Engineer: The target is toxin RelE3 from Gammaproteobacteria, and its sequence, possibly one domain of the protein, is MATVVYSARALDHLEQAFAFLRRENPRAARESVVAIRSAATLLAAHPLAGRRLHGDIRELVISFGQTGYVALYRFVPARQEIRILAIRHQRELHYRP
The starting antibody Fv, VH followed by VL, is VH: QVQLVQSGAEVKKPGSSVKVSCKASGGSISNEAISWVRQAPGQGLEWMGWIFPVFGLANYAQKFQGRVIITADESSNTAYMELNSLKSEDTAVYYCAKKLVVPSPRTGGYDYVGFDIWGQGTMVTVSS VL: DIVLTQTPLSLPVSLGDQASISCRSSQSLVDDDGDSRLHWYLQKPGQSPKLLIYKASNRFSGVPDRFSGSGSGTDFTLKISRVEAEDLGVYFCSQDLRYRVTTFGAGTKLELK

This is the structural model for those sequences.
Amino acid sequence: MATVVYSARALDHLEQAFAFLRRENPRAARESVVAIRSAATLLAAHPLAGRRLHGDIRELVISFGQTGYVALYRFVPARQEIRILAIRHQRELHYRP
Amino acid sequence: QVQLVQSGAEVKKPGSSVKVSCKASGGSISNEAISWVRQAPGQGLEWMGWIFPVFGLANYAQKFQGRVIITADESSNTAYMELNSLKSEDTAVYYCAKKLVVPSPRTGGYDYVGFDIWGQGTMVTVSS
Amino acid sequence: DIVLTQTPLSLPVSLGDQASISCRSSQSLVDDDGDSRLHWYLQKPGQSPKLLIYKASNRFSGVPDRFSGSGSGTDFTLKISRVEAEDLGVYFCSQDLRYRVTTFGAGTKLELK
């Protein structure tokens, strides 16, 4: 099984997204902790589960309640590592930038 | 206001390990990003790494990668820093600290800048 | 990789003097919001560091107005308009521009002549 590691960038993104979510929806924030752990377990067993975007970069939607996170990652086969590169809060379906 | 109280001074032999605790009061540790900073006698400040306790995820300064383990226990409201394979140059005061949280206009969330709350420090002496 | 260079390393003063401490960064500290992520601390003997100024010029709560910070990008200054005995100690600048990675300047000791 592969090892999941987080970049400093991804950890910073996760902290910012969680702080925002916790203020706006504390229940969803707690659910997101479980969802992140489940996603890490999924990627450890199935490194290619995420949708391929470009080159070796993949994206995984991590759903909880009516919202989610989106994680950008790379699988490094030689090291059996999943590298989480970035995390963002998923926008709602009815709202675009 | 969160306050951080650290464990007492320790004397260690080279090659051993030390684990320093940092207990939060006036708030939950889960709400705080906790950093560890050390200071050798007569020297400057050196950032070691930080933990995001609610996820149990930590990141370390490159210098300490492989020797330091930063953890948190939400049930005891305490963060820990463990430093392995101690050498005499690891003699220092070890501090835990939390970031100042200010509103971020760009994201509509929060920005984390500097360290507004520090523990009292834990002297770790490594001598033969 | 970001190096902060403080000058002077030692600053002898008399009480009531104006004091000025410089911090220079090897790289720009301007973040995406246009703020410079440079912070100032005072460490008195036997004490933990205390935050004075965050983001170059913002005085932290409870810090006397005789302390002021200025500068942007790479060059920063902390000024004390009238030094008091409680201001003696070591001043550090720090930066946290990228991903919570923090570096500190070597410190400037403010001491009596």
């Amino acid at each position: 099984m592969a090892t999941v590691v987080y970049s400093a960038r991804a950890l910073d993104h996760l902290e910012q997204a969680f702080a925002f979510l916790r203020r706006e929806n504390p229940r969803a924030a707690r659910e997101s902790v479980v969802a992140i752990r489940s996603a890490a377990t999924l990627l450890a067993a199935h490194p290619l589960a995420g949708r391929r975007l470009h080159g070796d970069i993949r994206e995984l939607v991590i759903s909880f309640g009516q919202t989610g996170y989106v994680a950008l990652y790379r699988f490094v086969p030689a090291r059996q590592e999943i590298r989480i590169l970035a995390i963002r809060h998923q926008r709602e379906l009815h709202y675009r930038p | 206001q969160v306050q951080l109280v650290q464990s007492g001074a320790e004397v260690k032999k080279p090659g051993s390990s030390v684990k320093v605790s940092c207990k939060a009061s006036g708030g939950s540790i889960s709400n705080e990003a906790i950093s560890w900073v050390r200071q050798a006698p007569g020297q400057g400040l050196e950032w070691m790494g930080w933990i995001f306790p609610v996820f149990g995820l930590a990141n370390y300064a490159q210098k300490f990668q492989g020797r330091v383990i930063i953890t948190a226990d939400e049930s005891s409201n305490t963060a820990y820093m463990e430093l392995n394979s101690l050498k005499s140059e690891d003699t220092a005061v070890y501090y835990c600290a939390k970031k100042l949280v200010v509103p971020s206009p760009r994201t509509g969330g929060y920005d984390y800048v500097g360290f507004d709350i520090w523990g009292q420090g834990t002297m770790v002496t490594v001598s033969s | 990789d970001i190096v902060l260079t403080q000058t002077p390393l030692s600053l002898p003063v008399s009480l009531g003097d104006q004091a000025s401490i410089s911090c220079r960064s090897s790289q720009s500290l301007v973040d995406d919001d246009g703020d410079s992520r440079l912070h100032w601390y005072l460490q008195k003997p036997g004490q933990s560091p205390k935050l004075l100024i965050y983001k170059a010029s913002n005085r932290f709560s409870g810090v006397p107005d005789r302390f002021s910070g200025s500068g942007s990008g790479t060059d920063f200054t902390l000024k004390i308009s009238r030094v008091e005995a409680e201001d003696l100690g070591v001043y550090f600048c720090s930066q946290d521009l990228r991903y919570r990675v923090t570096t500190f300047g070597a410190g400037t000791k403010l001491e009596l002549k």
Where does this antibody sit, and how firm is the evidence?

Analyst: It sits mainly on two target helices. Leu11, Leu14, Phe18, Val33 and Ile36 give the site a greasy core, with charged Arg9, Asp12, Glu15, Arg22, Arg23 and Glu24 around it. Tyr6, Arg96 and Pro97 lie at the edges. Every structure and outcome here is computed by a prediction model; none has been tested at the bench. Residues are numbered sequentially along each chain.

Engineer: The starting design is the first template. In CDR-L3, VL Tyr99 rests against target Ala8, Arg9 and Asp12. Is the VL Tyr99Ile variant predicted to improve on it?

Analyst: No, a large step backward. The model finds no reliable placement for Ile99. Probably an aliphatic side chain cannot replace the broad aromatic ring here. The template stays.

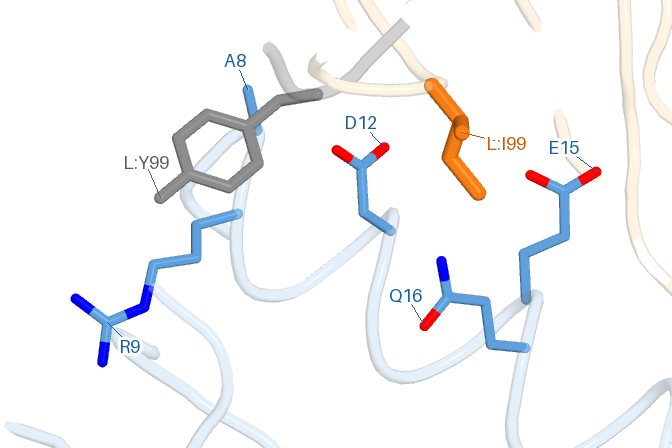
Close-up of VL Tyr99Ile, with the old side chain gray, the new one orange and target residues including Ala8, Arg9 and Asp12 blue. Throughout, dashed lines are the polar contacts of just the one model drawn; the text counts only contacts that most of the models share.

Engineer: Next, VH Phe55Met/VL Tyr99Trp. In CDR-H2, Phe55 fills a pocket of target Leu14, Phe18, Val33 and Ile36; Tyr99 is as before. What happens to predicted affinity?

Analyst: It falls sharply, and neither new side chain is placed with confidence. Met is greasy but lacks Phe's ring, which may matter among those residues. With two swaps together, the blame can't be assigned. Both are dropped.

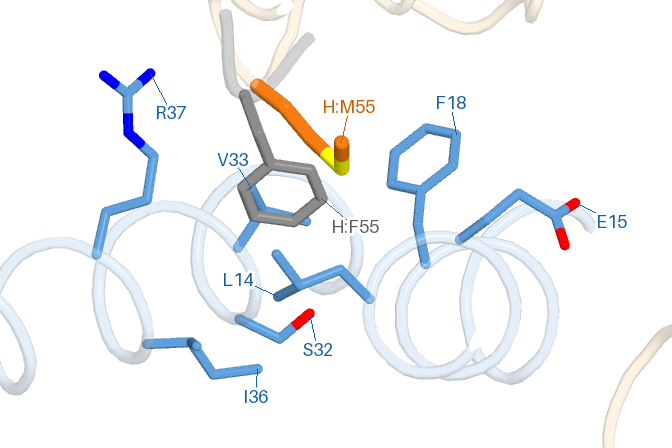
Close-up of VH Phe55Met, with target residues Leu14, Phe18, Val33 and Ile36 among those drawn.

Engineer: VH Tyr110, in CDR-H3, packs against target Arg23 and hydrogen-bonds to it. Describe the change in predicted affinity resulting from VH Tyr110Thr.

Analyst: Predicted affinity falls, by a wide margin, and the binding position becomes uncertain. Thr is much smaller and has no ring, so it likely covers Arg23 poorly. Tyr110 remains.

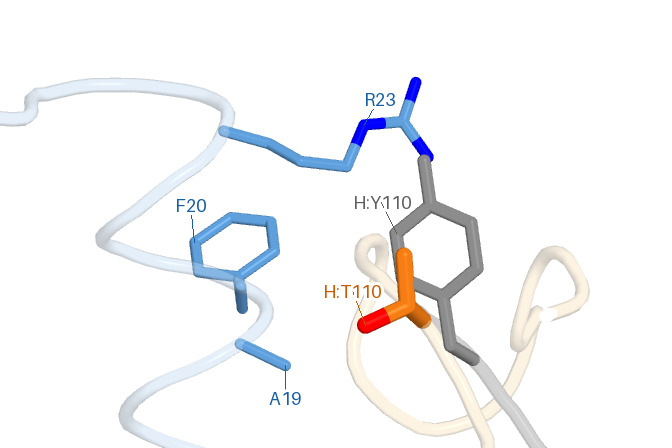
Close-up of VH Tyr110Thr, with target residues Ala19, Phe20 and Arg23.

Engineer: Now two CDR-H2 swaps, VH Phe52Tyr/Val54Leu. Phe52 touches target Glu15 and Phe18, and Val54 also touches Phe18. Is this variant predicted to be an improvement?

Analyst: No, it is far behind the template, with no trustworthy pose. Tyr adds a polar hydroxyl and Leu adds bulk; either could disturb this greasy patch, but the pair can't be separated. Neither is kept.

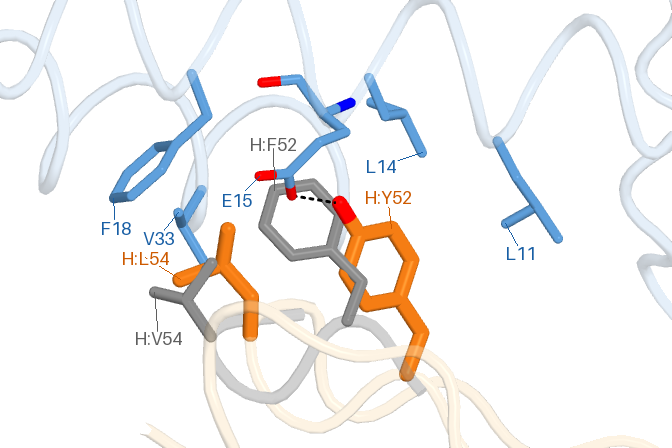
Close-up of VH Phe52Tyr/Val54Leu, with target residues Leu11, Leu14, Glu15, Phe18 and Val33.

Engineer: In CDR-H3, VH Tyr112 lies against target Glu15 and Ala19. What does VH Tyr112Lys do to predicted affinity?

Analyst: It rises plainly. Lys112 forms a salt bridge with Glu15, and the side chain of VH Asn59 gains a hydrogen bond to the backbone of target Tyr6. The likely reason is charge: a positive side chain now meets an acidic one. Lys112 joins the template.

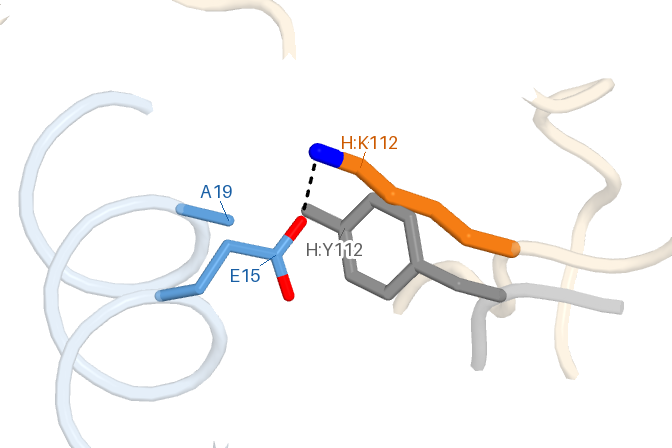
Close-up of VH Tyr112Lys, with target residues Glu15 and Ala19.

Engineer: In this new template, VL Tyr99 also reaches target Pro97, besides Ala8, Arg9 and Asp12. Describe the predicted change from VL Tyr99Gln.

Analyst: A steep loss of affinity, with no dependable placement for Gln99. Gln is polar but has no aromatic surface, which fits the earlier failure of Ile. Tyr99 stays.

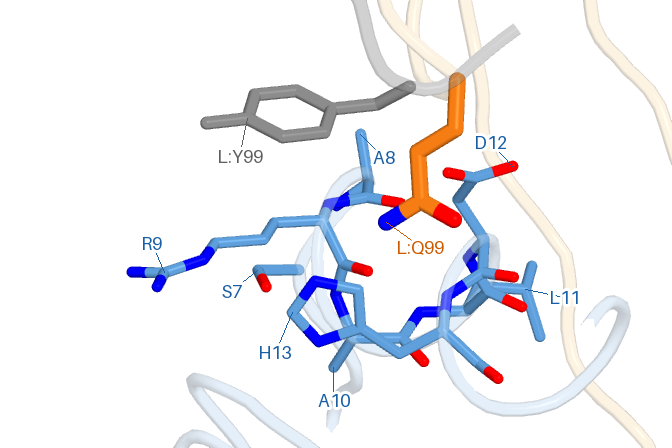
Close-up of VL Tyr99Gln, the variant laid onto the earlier design's pose, with target residues including Ala8, Arg9 and Asp12.

Engineer: Then VH Leu57Trp/VL Arg100Leu. Leu57, in CDR-H2, packs on target Tyr6 and Leu11; Arg100, in CDR-L3, forms a salt bridge with Asp12. Is this predicted to beat the template?

Analyst: No, it is much worse, and the model commits to no pose. Trp may be too large for Leu57's place, while Leu100 gives up the charge facing Asp12. Either could be responsible. The template is unchanged.

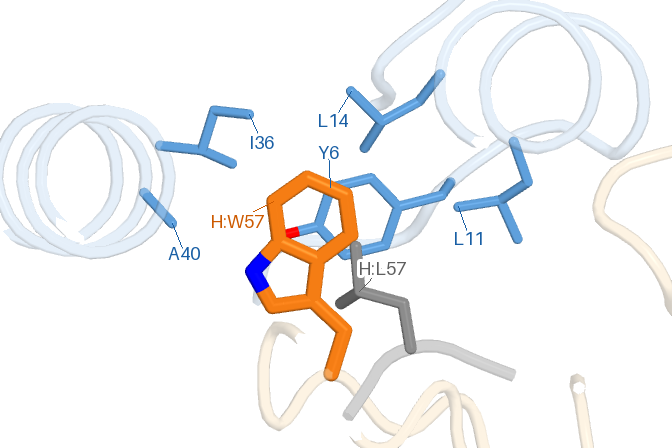
Close-up of VH Leu57Trp, with target residues Tyr6, Leu11, Leu14, Ile36 and Ala40.

Engineer: Arg100Leu returns with a different partner: VH Val54Ala/VL Arg100Leu. Val54 touches target Phe18, and its backbone hydrogen-bonds to Arg37. What happens to predicted affinity?

Analyst: It drops heavily, again without a confident binding position. Losing the positive charge near Asp12 is a plausible cause, but Ala54 also sheds greasy surface, so Arg100Leu is still not isolated. Both swaps are discarded.

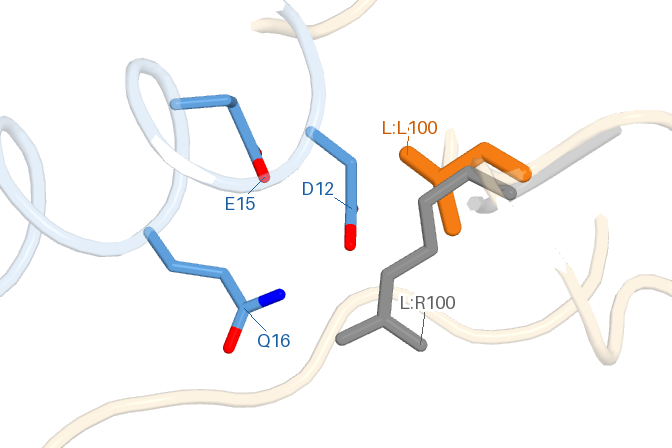
Close-up of VL Arg100Leu, the variant laid onto the earlier design's pose, with target residues Asp12, Glu15 and Gln16.

Engineer: Next, VH Leu57Ser/VL Val101Ile. Leu57 still packs on target Tyr6 and Leu11, while Val101, in CDR-L3, only grazes Ala8. Describe the change in predicted affinity.

Analyst: Predicted affinity falls, though less drastically. Ser57 still reaches Tyr6 and Leu11, but Ile101 has no steady target contact. VH Phe55 loses its touch on Phe18, and Asn59 its hydrogen bond to Tyr6. Ser offers less greasy surface, a possible cause, though the swaps came together. The template holds.

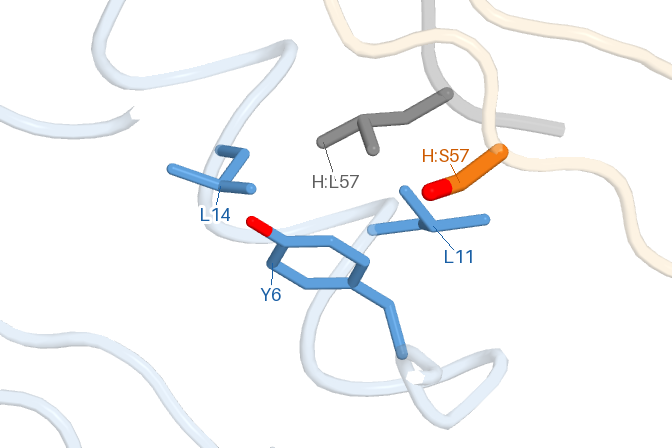
Close-up of VH Leu57Ser, with target residues Tyr6, Leu11 and Leu14.

Engineer: VH Gly109, in CDR-H3, has only a marginal contact with target Arg23. Is VH Gly109Tyr predicted to be an improvement?

Analyst: No, roughly equal. Tyr109 now packs on target Phe20, yet that brings no predicted gain, and the contacts don't explain why. Gly109 is retained.

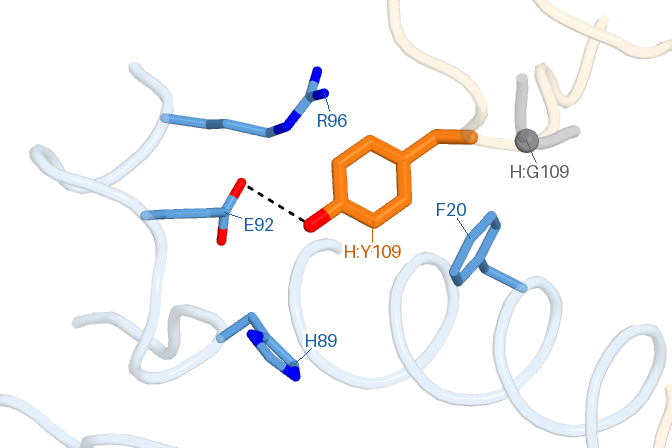
Close-up of VH Gly109Tyr, the old binder laid onto the new pose, with target residues Phe20, His89, Glu92 and Arg96.

Engineer: Two neighbors in CDR-H2 change next: VH Ala58Glu/Asn59His. Ala58 brushes target Leu11; Asn59 rests on Ala8, and its side chain hydrogen-bonds to Tyr6's backbone. What happens to predicted affinity?

Analyst: It falls a long way, and neither residue is placed reliably. Glu puts a charge beside greasy Leu11, and His is bulkier than Asn. Either might hurt; the variant can't say which. Ala58 and Asn59 stay.

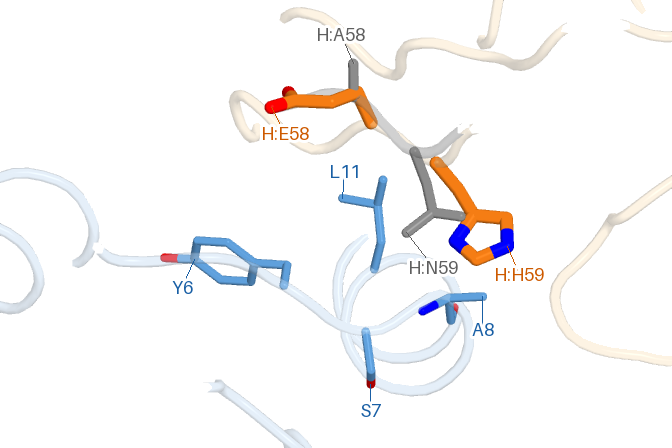
Close-up of VH Ala58Glu/Asn59His, the variant laid onto the earlier design's pose, with target residues Tyr6, Ser7, Ala8 and Leu11.

Engineer: And VH Ala58Asp/Lys112Tyr? Ala58 has that slight contact with target Leu11, and Lys112 holds the salt bridge to Glu15. Describe the predicted change.

Analyst: Affinity falls by a large margin, with no settled pose. Lys112Tyr alone would recreate the starting design, which is only plainly weaker, so Asp58 probably adds harm, perhaps by placing charge near Leu11. Neither swap carries forward.

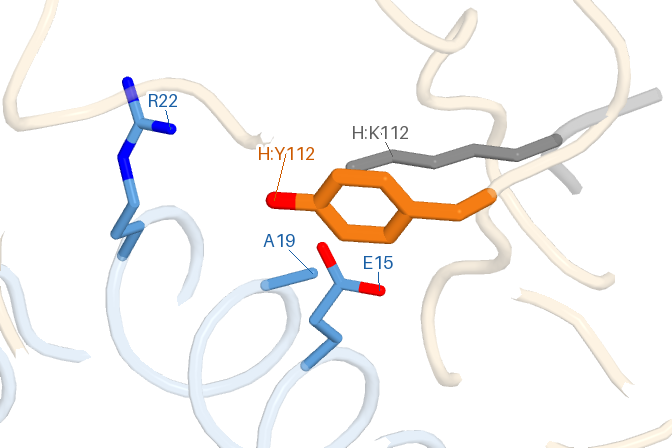
Close-up of VH Lys112Tyr, with target residues Glu15, Ala19 and Arg22.

Engineer: Asn59 is now tested alone, with its contacts to target Ala8 and Tyr6's backbone unchanged. Is VH Asn59Asp predicted to improve on the template?

Analyst: No, a severe step backward, and the pose is lost. Asp is close to Asn in size but negatively charged, so the charge is the likely problem. Asn59 is kept.

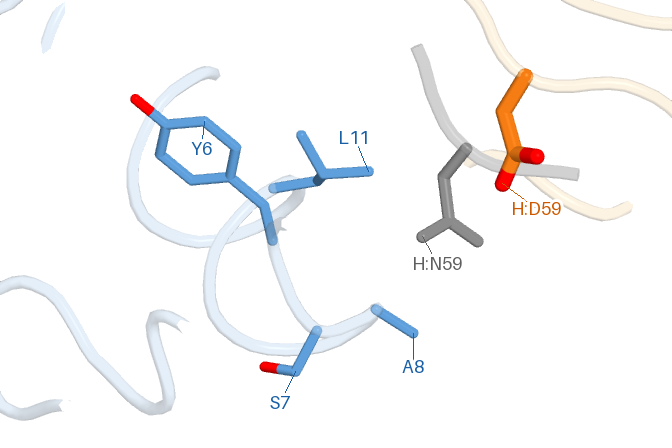
Close-up of VH Asn59Asp, with target residues Tyr6, Ser7, Ala8 and Leu11.

Engineer: Next, VH Gly108Pro/VL Tyr99Trp. Gly108, in CDR-H3, hardly meets target Arg23; Tyr99 packs on Ala8, Arg9, Asp12 and Pro97. What happens to predicted affinity?

Analyst: It rises strongly. Pro108 packs on target Ala19 and Phe20. Trp99 keeps all of Tyr99's contacts, and its side chain adds a hydrogen bond to Pro97's backbone. VH Phe52 gains Leu14, and Thr107 gains Phe20 and a backbone hydrogen bond to Arg96. In exchange, Val54 loses its bond to Arg37 and Tyr110 its packing on Arg23. More greasy and aromatic surface is a likely reason, but the credit is shared. Both swaps enter the template beside Lys112.

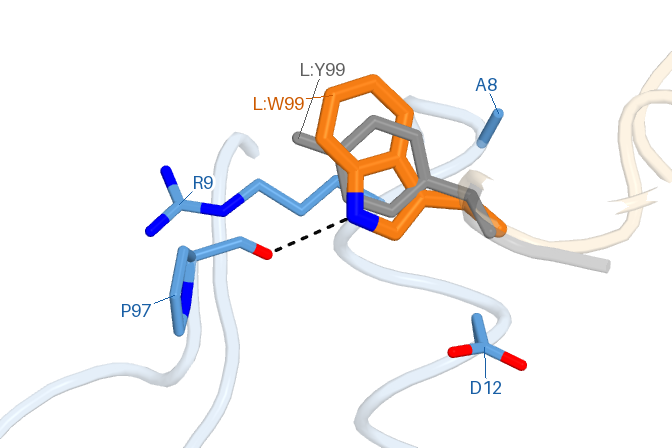
Close-up of VL Tyr99Trp, with target residues Ala8, Arg9, Asp12 and Pro97.

Engineer: In CDR-H1, VH Asn31 hydrogen-bonds to target Arg22. Describe the change in predicted affinity resulting from VH Asn31Phe.

Analyst: Predicted affinity rises plainly. Phe31 packs on Phe18, Arg22, Arg30 and Val33, while its backbone hydrogen-bonds to Arg22. Val54 regains its backbone bond to Arg37, though Thr107 loses its contacts with Phe20 and Arg96. A large aromatic side chain probably covers this mixed greasy and basic patch better than small, polar Asn. Phe31 joins the template.

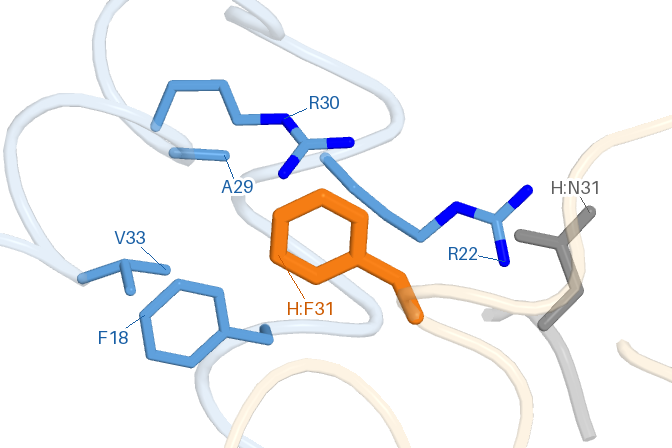
Close-up of VH Asn31Phe, with target residues Phe18, Arg22, Ala29, Arg30 and Val33.

Engineer: VH Tyr110 now packs on target Phe20, Arg23 and Glu24, with a hydrogen bond to Glu24. Is VH Tyr110His predicted to be better?

Analyst: No, a clear step backward. His110 keeps only Phe20. Its smaller ring likely covers less of the target than Tyr does. Tyr110 stays.

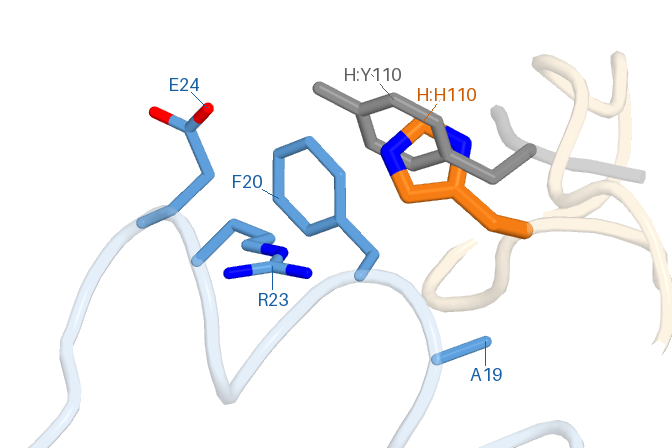
Close-up of VH Tyr110His, with target residues Ala19, Phe20, Arg23 and Glu24.

Engineer: VL Arg100 now forms salt bridges with both Asp12 and Glu15 of the target. What does VL Arg100Asp do to predicted affinity?

Analyst: It cuts it severely, and no convincing pose remains. The swap reverses the charge, so Asp100 would probably repel the two acids that Arg100 pairs with. Arg100 remains.

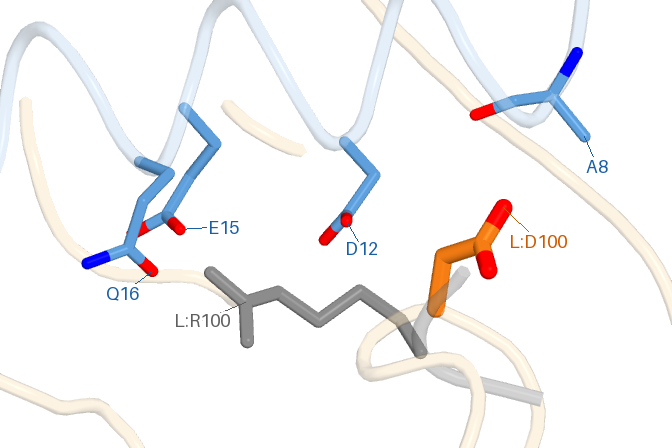
Close-up of VL Arg100Asp, the variant laid onto the earlier design's pose, with target residues Ala8, Asp12, Glu15 and Gln16.

Engineer: Now VH Phe52Tyr/VL Trp99Lys. Phe52 packs on target Leu14, Glu15 and Phe18; Trp99 covers Ala8, Arg9 and Asp12 and hydrogen-bonds to Pro97's backbone. Describe the predicted change.

Analyst: A large fall in affinity, with neither residue confidently placed. Lys99 lacks the aromatic surface and brings positive charge near Arg9, while Tyr52 adds polarity. The pair leaves their shares unresolved, and the template stands.

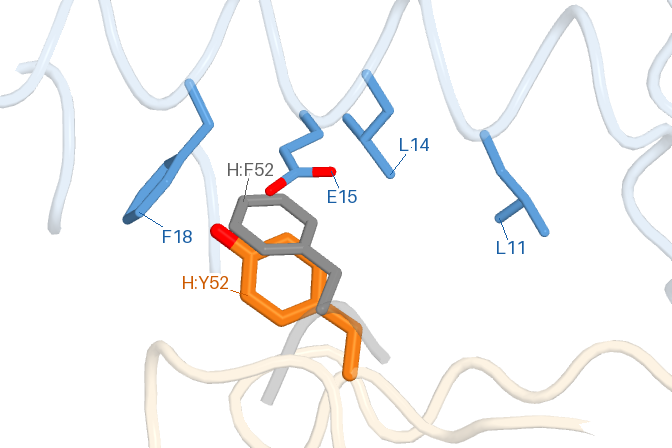
Close-up of VH Phe52Tyr, with target residues Leu11, Leu14, Glu15 and Phe18.

Engineer: Which design finishes as the overall best?

Analyst: The template with VH Asn31Phe, Gly108Pro and Tyr112Lys plus VL Tyr99Trp. It is predicted to bind far better than the starting design, with a confidently modelled interface. Its sequence, VH then VL, is VH: QVQLVQSGAEVKKPGSSVKVSCKASGGSISFEAISWVRQAPGQGLEWMGWIFPVFGLANYAQKFQGRVIITADESSNTAYMELNSLKSEDTAVYYCAKKLVVPSPRTPGYDKVGFDIWGQGTMVTVSS VL: DIVLTQTPLSLPVSLGDQASISCRSSQSLVDDDGDSRLHWYLQKPGQSPKLLIYKASNRFSGVPDRFSGSGSGTDFTLKISRVEAEDLGVYFCSQDLRWRVTTFGAGTKLELK

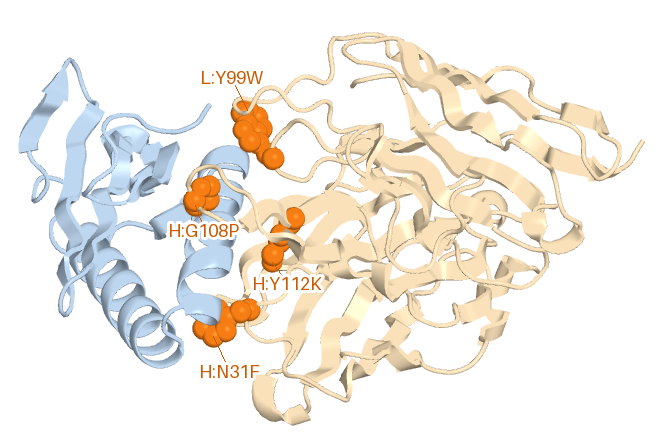
The whole final complex, target pale blue and binder pale orange, with the side chains that differ from the start as orange spheres.

Engineer: So what does this target want from a binder?

Analyst: The predictions favor matching its greasy core and its charges separately. At VL 99 they favor an aromatic residue: Ile and Gln each fail alone, and Trp succeeds alongside Pro108. At VH 31, Phe is preferred to Asn, and at VH 110, Tyr to either Thr or His.

Against target Asp12 and Glu15, they favor positive charge: Arg at VL 100 and Lys at VH 112. Asp at VL 100 is clearly disfavored; Leu there fails only in company, so that evidence is weaker. VH 59 favors neutral Asn over Asp, with His tested only in a pair.

The lessons for VH 52, 54, 55 and 57 are tentative, because their swaps always came with others. Still, no variant altering these greasy residues is predicted to gain, so keeping Phe, Val, Phe and Leu is the cautious choice. Acidic residues at VH 58 also look unwise, though never tested alone. Pro at VH 108 shares its credit with Trp99, and VH 109 seems indifferent to Gly or Tyr: an added contact need not bring a predicted gain.